Designing a minibinder against an Alistipes ABC transporter C-terminal domain-containing protein

Target sequence: MKESEERAAGSRENKKIQEKQMPKQSSAPSGKRKRTYQENREMERLEQEIPQLEQEKAELERLLGSGSLSVGELTAKSVRIGEVIALIDEKSMRWLELSEIAG

Starting binder: DEELAELIEKIEKIFSKFFYNWKEKMEKKGYLNPDKVEKKREEYQKIFDMTAKNLKKKEEKEEEED

In silico complex, binder last:
Amino acid sequence: MKESEERAAGSRENKKIQEKQMPKQSSAPSGKRKRTYQENREMERLEQEIPQLEQEKAELERLLGSGSLSVGELTAKSVRIGEVIALIDEKSMRWLELSEIAG
Amino acid sequence: DEELAELIEKIEKIFSKFFYNWKEKMEKKGYLNPDKVEKKREEYQKIFDMTAKNLKKKEEKEEEED
Repeated sequence: MKESEERAAGSRENKKIQEKQMPKQSSAPSGKRKRTYQENREMERLEQEIPQLEQEKAELERLLGSGSLSVGELTAKSVRIGEVIALIDEKSMRWLELSEIAG
Repeated sequence: DEELAELIEKIEKIFSKFFYNWKEKMEKKGYLNPDKVEKKREEYQKIFDMTAKNLKKKEEKEEEED
């Protein structure tokens, strides 16, 4: 009789307030381990950073496709979009890793 | 002209570098598979093709004479 309420109490503080920024539904728990405070903070940062990088990528694609950039701008934007894609890859992978930890 | 071709080559090398850096990282982590390689290659290729197309269009506009 005493075990039923403890799980509920532990999870009711998990209000999913701003989850609409999540690209996927990969919140399935992977086991008995819970994310640490630092891991939760890292996940929150990633959830903010990834959409910002995606927006930057889209803007860079628009600029590179516009035909109005100077030679120097084309070179700089080409370097930047490559960096942005790499960052999105790394941060998305890290986010997925963290999301697989129970949370 | 020669300046355009040099710019296109420079940009191609930039994207190639990012692709191979990504590929190397994935190999070291053991995450590499053909589908992911093809998708990433296409992603960089699409951006390069778009950029090069616009550069060539810019050059043709100078001919304008038009």

The site is mostly helical. It runs from a loop at the target's Leu69 and Ser70, past hydrophobic residues and Gly82, to an acidic stretch around Asp89, Glu90 and Glu97. The binder meets it with two helices. All structures and outcomes here are computed, not measured. Each step makes replacements in the best binder so far, called the template.

Step 1. Problem: What is the expected outcome of isoleucine 14 to tyrosine with lysine 40 to histidine? Solution: Probably much diminished binding. Tyr14 keeps contact with target Val79 but leaves Ser78. His40 rests against target Ile85 and Asp89 without lysine's salt bridge to Asp89, plausibly because histidine is mostly uncharged.

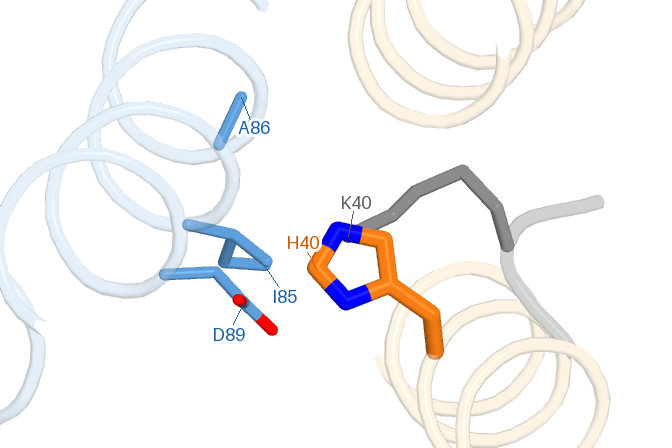
Lysine 40 to histidine near target Ile85, Ala86 and Asp89, with the old side chain gray, the new orange and target residues blue. Dashes in these pictures mark polar contacts in a single prediction; the text follows the consensus of the predictions, so the two can differ.

Step 2. Problem: Do lysine 10 to glutamine and lysine 58 to tyrosine tighten the predicted grip? Solution: Seemingly not; it stays similar. Either residue at 10 only grazes target Thr75. Tyr58 gives up a hydrogen bond to target Leu69's backbone and skims Val71, suggesting that bond is dispensable.

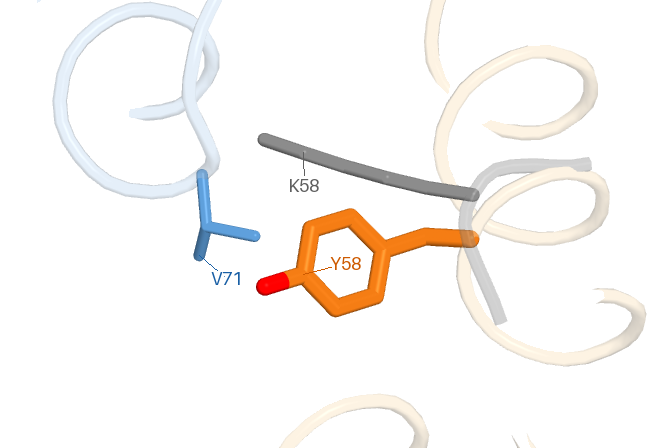
Lysine 58 to tyrosine near target Val71, with the old binder laid onto the new pose.

Step 3. Problem: Do phenylalanine 15 to leucine and tryptophan 22 to phenylalanine do anything to binding? Solution: Yes, they are predicted to strengthen it, and this becomes the template. Phe15 lies against target Ser78 and Ile81, whereas Leu15 just brushes Ser78 and Gly82. Position 22 keeps touching target Asp89, and binder Lys29 gains a salt bridge to target Glu97. Smaller side chains may let the helix settle better.

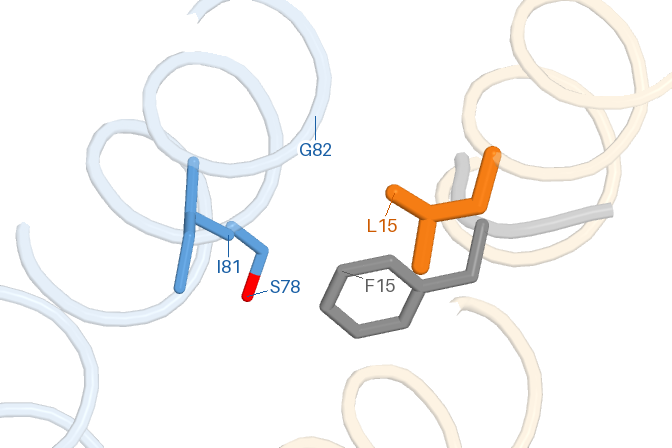
Phenylalanine 15 to leucine near target Ser78, Ile81 and Gly82.

Step 4. Problem: Before I order tyrosine 31 to leucine with tyrosine 44 to threonine, would they hurt? Solution: Yes, predicted binding suffers badly, and no reliable complex emerges. In the template, Tyr31 touches target Glu97, while Tyr44 covers target Gly82 and Ile85 and hydrogen-bonds to Gly82's backbone. Threonine is probably too short for that job.

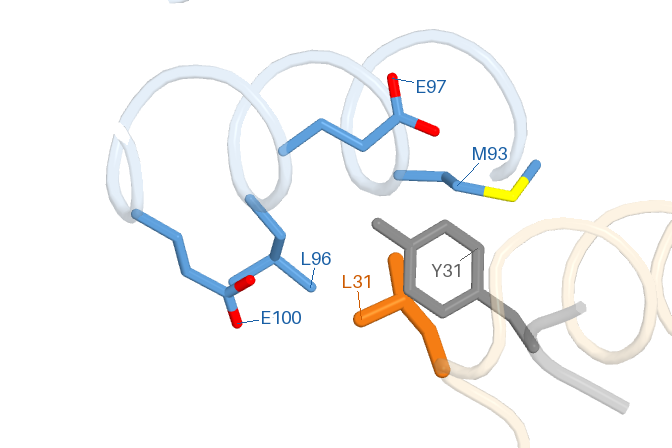
Tyrosine 31 to leucine near target Met93, Leu96, Glu97 and Glu100.

Step 5. Problem: What verdict would you give phenylalanine 18 to tyrosine, phenylalanine 22 to leucine, lysine 25 to phenylalanine and leucine 55 to tyrosine? Solution: Very unfavourable; predicted binding plunges and the placement becomes uncertain. The original residues contact target Gly82 and Glu83, Asp89, Glu90 and Met93, and Val71 and Leu74, respectively. With so much disturbed, no single cause stands out.

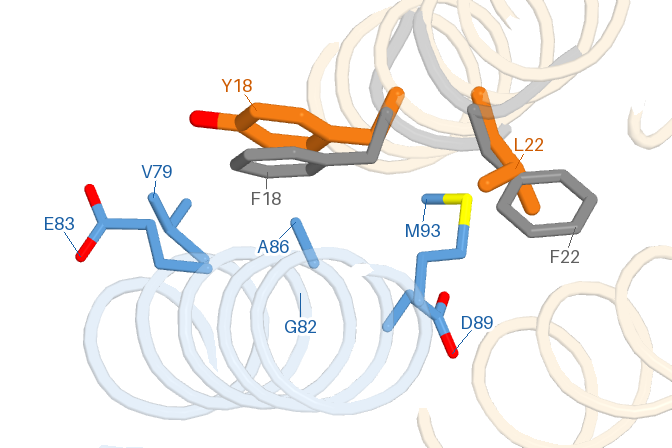
Phenylalanine 18 to tyrosine and phenylalanine 22 to leucine, laid onto the earlier pose near target Gly82, Glu83 and Asp89.

Step 6. Problem: How does tyrosine 44 to threonine with methionine 50 to tyrosine compare with the template? Solution: It is predicted to bind far more weakly, with no dependable arrangement. Met50 normally lies on target Leu64 and Gly65. Sharing Thr44 with step 4 casts suspicion on losing Tyr44, without isolating it.

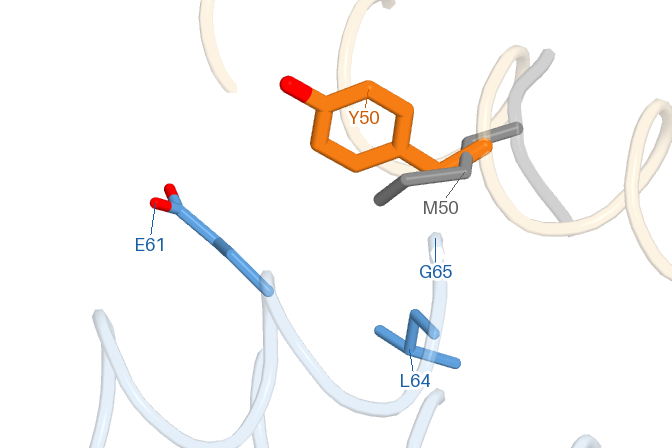
Methionine 50 to tyrosine near target Glu61, Leu64 and Gly65.

Step 7. Problem: What is the expected outcome of lysine 58 to glutamine? Solution: Probably improved binding, making this the template. Lysine's hydrogen bonds to the backbone of target Gly67 and Leu69 give way to contact with Ser70. A shorter, neutral side chain may suit this loop, though the contacts alone do not explain the gain.

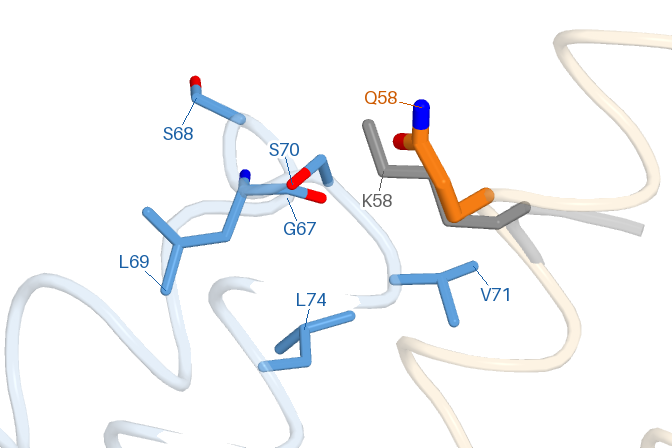
Lysine 58 to glutamine beside the target's Gly67 to Val71 stretch and Leu74.

Step 8. Problem: Do asparagine 21 to glycine and methionine 50 to tyrosine tighten the predicted grip? Solution: Seemingly not; it loosens greatly. Tyr50 stays on target Leu64 and Gly65 and even adds backbone hydrogen bonds, while position 21 has no lasting target contact. Contacts therefore offer no explanation; glycine may destabilise the helix, or the ring may fit poorly.

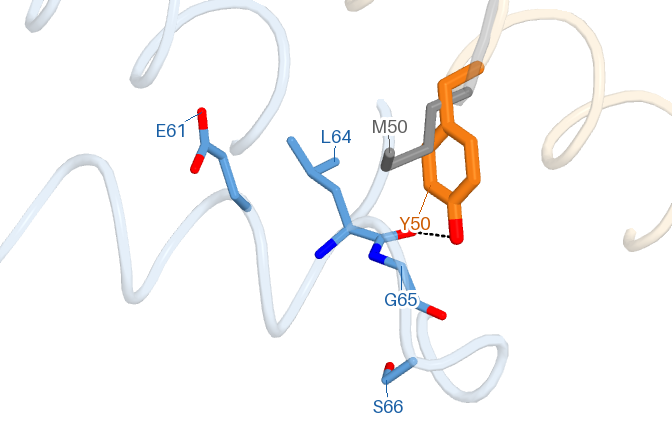
Methionine 50 to tyrosine near target Glu61, Leu64, Gly65 and Ser66.

Step 9. Problem: Do asparagine 54 to leucine and glutamate 59 to valine do anything to binding? Solution: Not really; the prediction is neutral and the template stays. Leu54 drops a hydrogen bond to target Leu64's backbone but still meets Leu74, perhaps compensating through hydrophobic contact. Val59 scarcely reaches target Val71.

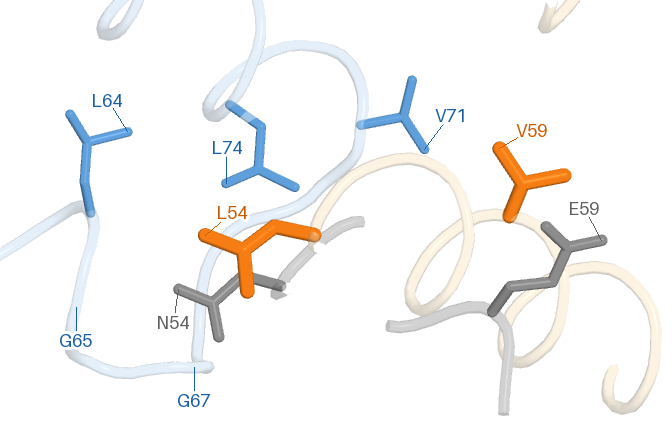
Asparagine 54 to leucine and glutamate 59 to valine near target Leu64, Val71 and Leu74.

Step 10. Problem: Before I order leucine 7 to phenylalanine, isoleucine 11 to valine, phenylalanine 18 to asparagine and leucine 55 to isoleucine, would they hurt? Solution: Yes, predicted binding suffers severely. Phe7 shifts from target Thr75 to Val71, Val11 adds target Ser78, and Ile55 keeps leucine's partners. Asn18 hydrogen-bonds to target Gly82's backbone but abandons Glu83 and Ala86. Glycine leaves room for a broad ring, so losing Phe18 is a plausible cause.

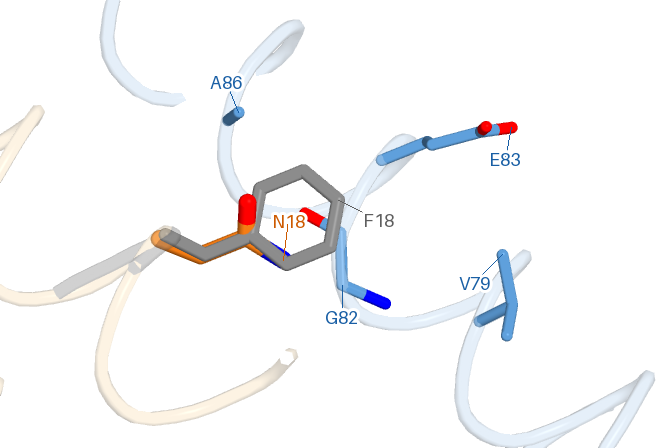
Phenylalanine 18 to asparagine near target Val79, Gly82, Glu83 and Ala86.

Step 11. Problem: What verdict would you give aspartate 1 to serine, lysine 25 to methionine, lysine 36 to valine and asparagine 54 to leucine? Solution: Favourable; predicted binding rises, and all four enter the template. Met25 trades a salt bridge with target Glu90 for packing across Asp89, Glu90 and Met93. Leu54 behaves as in step 9, and positions 1 and 36 make no stable contact. Met25's nonpolar coverage may help, but is not tested alone.

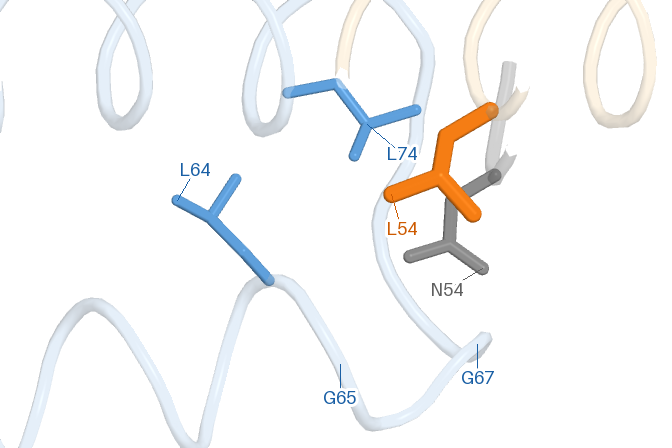
Asparagine 54 to leucine near target Leu64, Gly65, Gly67 and Leu74.

Step 12. Problem: How does the variant with methionine 25 to valine, methionine 26 to threonine, lysine 29 to proline and tyrosine 44 to phenylalanine compare with the template? Solution: It is predicted to bind far more weakly, with no trustworthy placement. The replacements shorten side chains surrounding target Met93, and remove both the charge pairing with Glu97 and the hydroxyl near Gly82. Proline may also break the binder's helix.

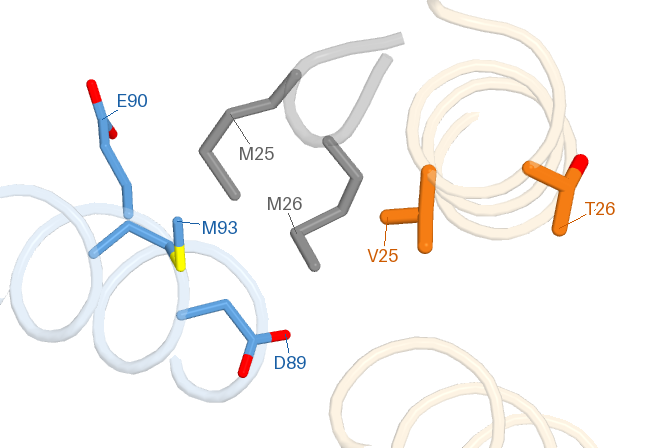
Methionine 25 to valine and methionine 26 to threonine, laid onto the earlier pose near target Asp89, Glu90 and Met93.

Step 13. Problem: What is the expected outcome of leucine 7 to alanine, leucine 15 to phenylalanine, lysine 29 to glutamine and glutamate 62 to arginine? Solution: Probably diminished binding. Positions 7 and 62 remain marginal. Gln29 keeps target Met93 but loses the Glu97 salt bridge. Phe15 presses on target Ser78 and Gly82, while binder Tyr44 loses Gly82. Lost charge or crowding could be responsible.

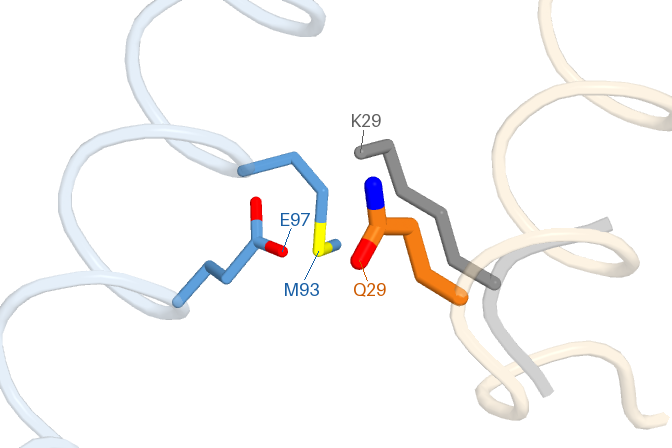
Lysine 29 to glutamine near target Met93 and Glu97.

Step 14. Problem: Does isoleucine 8 to valine tighten the predicted grip? Solution: Seemingly not; it stays similar. Neither residue holds a target contact, which probably explains the tolerance.

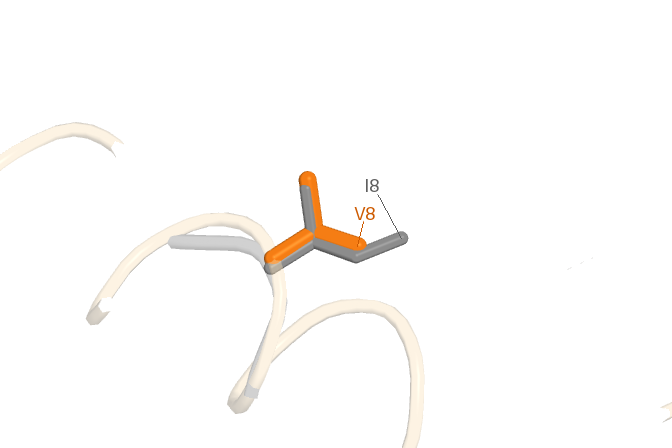
Isoleucine 8 to valine, with no target residue near enough to draw.

Step 15. Problem: Does threonine 51 to isoleucine do anything to binding? Solution: Yes, it is predicted to weaken it. Isoleucine still touches target Ser78 but cannot hydrogen-bond to it. That bond comes and goes in earlier models, so threonine's smaller size may matter too.

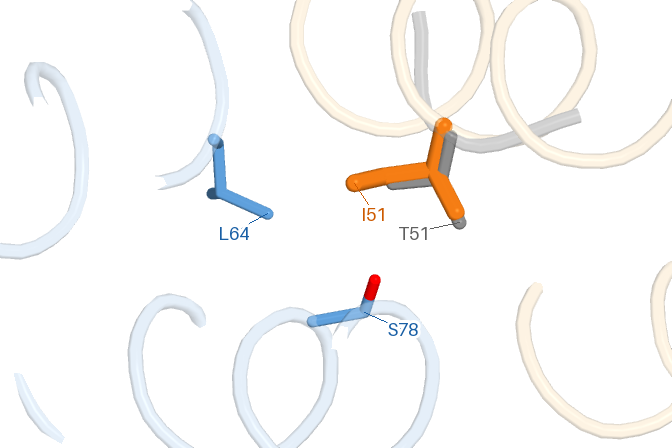
Threonine 51 to isoleucine near target Leu64 and Ser78.

Step 16. Problem: Before I order isoleucine 14 to phenylalanine, phenylalanine 22 to tryptophan, methionine 50 to leucine and lysine 61 to arginine, would they hurt? Solution: Yes, predicted binding suffers. The first three keep their target partners, Val79, Asp89 and Leu64, and position 61 has none. However, binder Met25 leaves target Met93, and binder Tyr31 loses its hydrogen bond to target Glu100. Larger rings may nudge the helix aside.

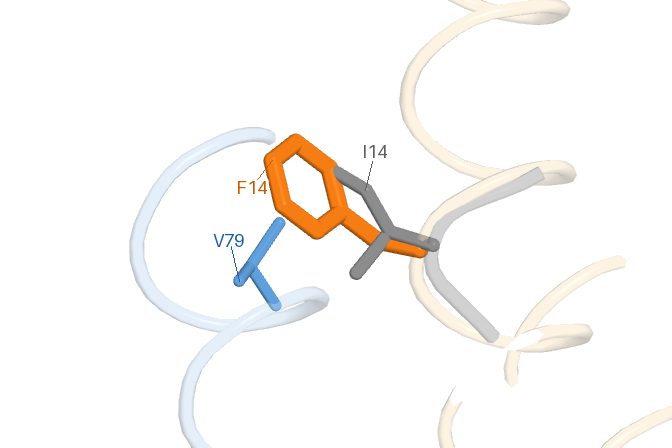
Isoleucine 14 to phenylalanine near target Val79.

Step 17. Problem: What verdict would you give leucine 15 to alanine? Solution: Very unfavourable; predicted binding falls sharply. Leucine's light touch on target Ser78 and Gly82 disappears, as does binder Tyr44's hydrogen bond to Gly82. Leucine may brace its neighbours, with alanine too small and phenylalanine possibly too large.

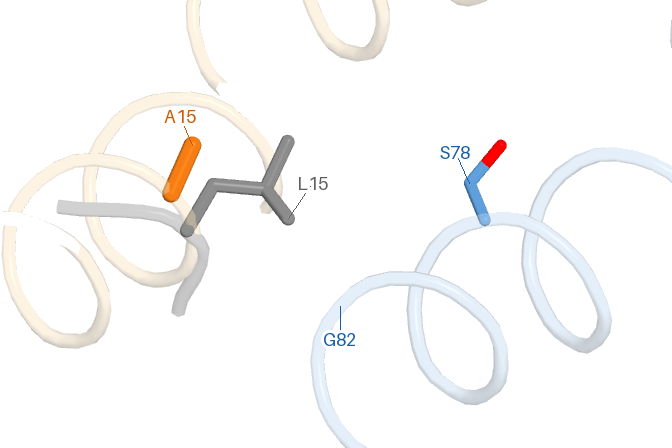
Leucine 15 to alanine near target Ser78 and Gly82.

The best design is the template from step 11, which carries the replacements of steps 3, 7 and 11. It is predicted to bind far better than the start, with a confidently modelled interface.

Final binder: SEELAELIEKIEKILSKFFYNFKEMMEKKGYLNPDVVEKKREEYQKIFDMTAKLLKKQEEKEEEED

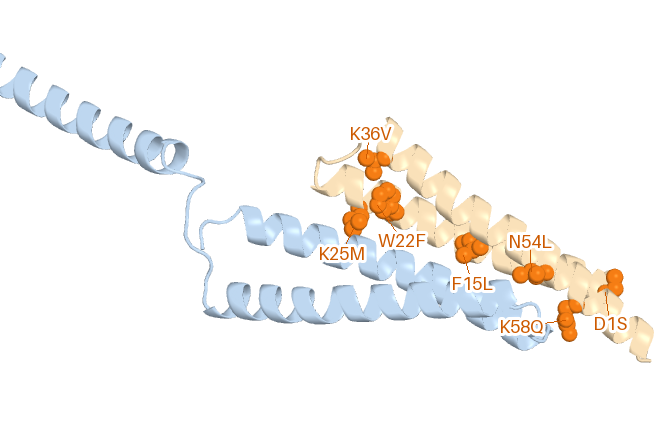
The final complex, with the target pale blue, the binder pale orange and side chains that differ from the start as orange spheres.

The predictions favour a hydrophobic binder face with well-placed polar groups. Aromatic Phe18 and Tyr44 cover the target's Gly82 region, with medium-sized Leu15 nearby. Ile11, Ile14, Ile47, Met50, Leu54 and Leu55 provide nonpolar packing along the target from Leu64 to Ile81. Phe22 lies on target Asp89, and flexible Met25 and Met26 meet target Met93.

Among polar binder residues, the models favour small, hydroxyl-bearing Thr51 at target Ser78 and neutral Gln58 at Ser70. The binder's Lys40, Lys29 and Glu43 pair with target Asp89, Glu97 and Lys57, and its Tyr31 hydrogen-bonds to target Glu100.

The clearest things to avoid are alanine at binder position 15 and isoleucine at 51. Combined replacements also argue, less firmly, against losing Phe18, Tyr44 or the charges at 29 and 40, against aromatic rings at 14 or 50, and against glycine or proline in the first helix.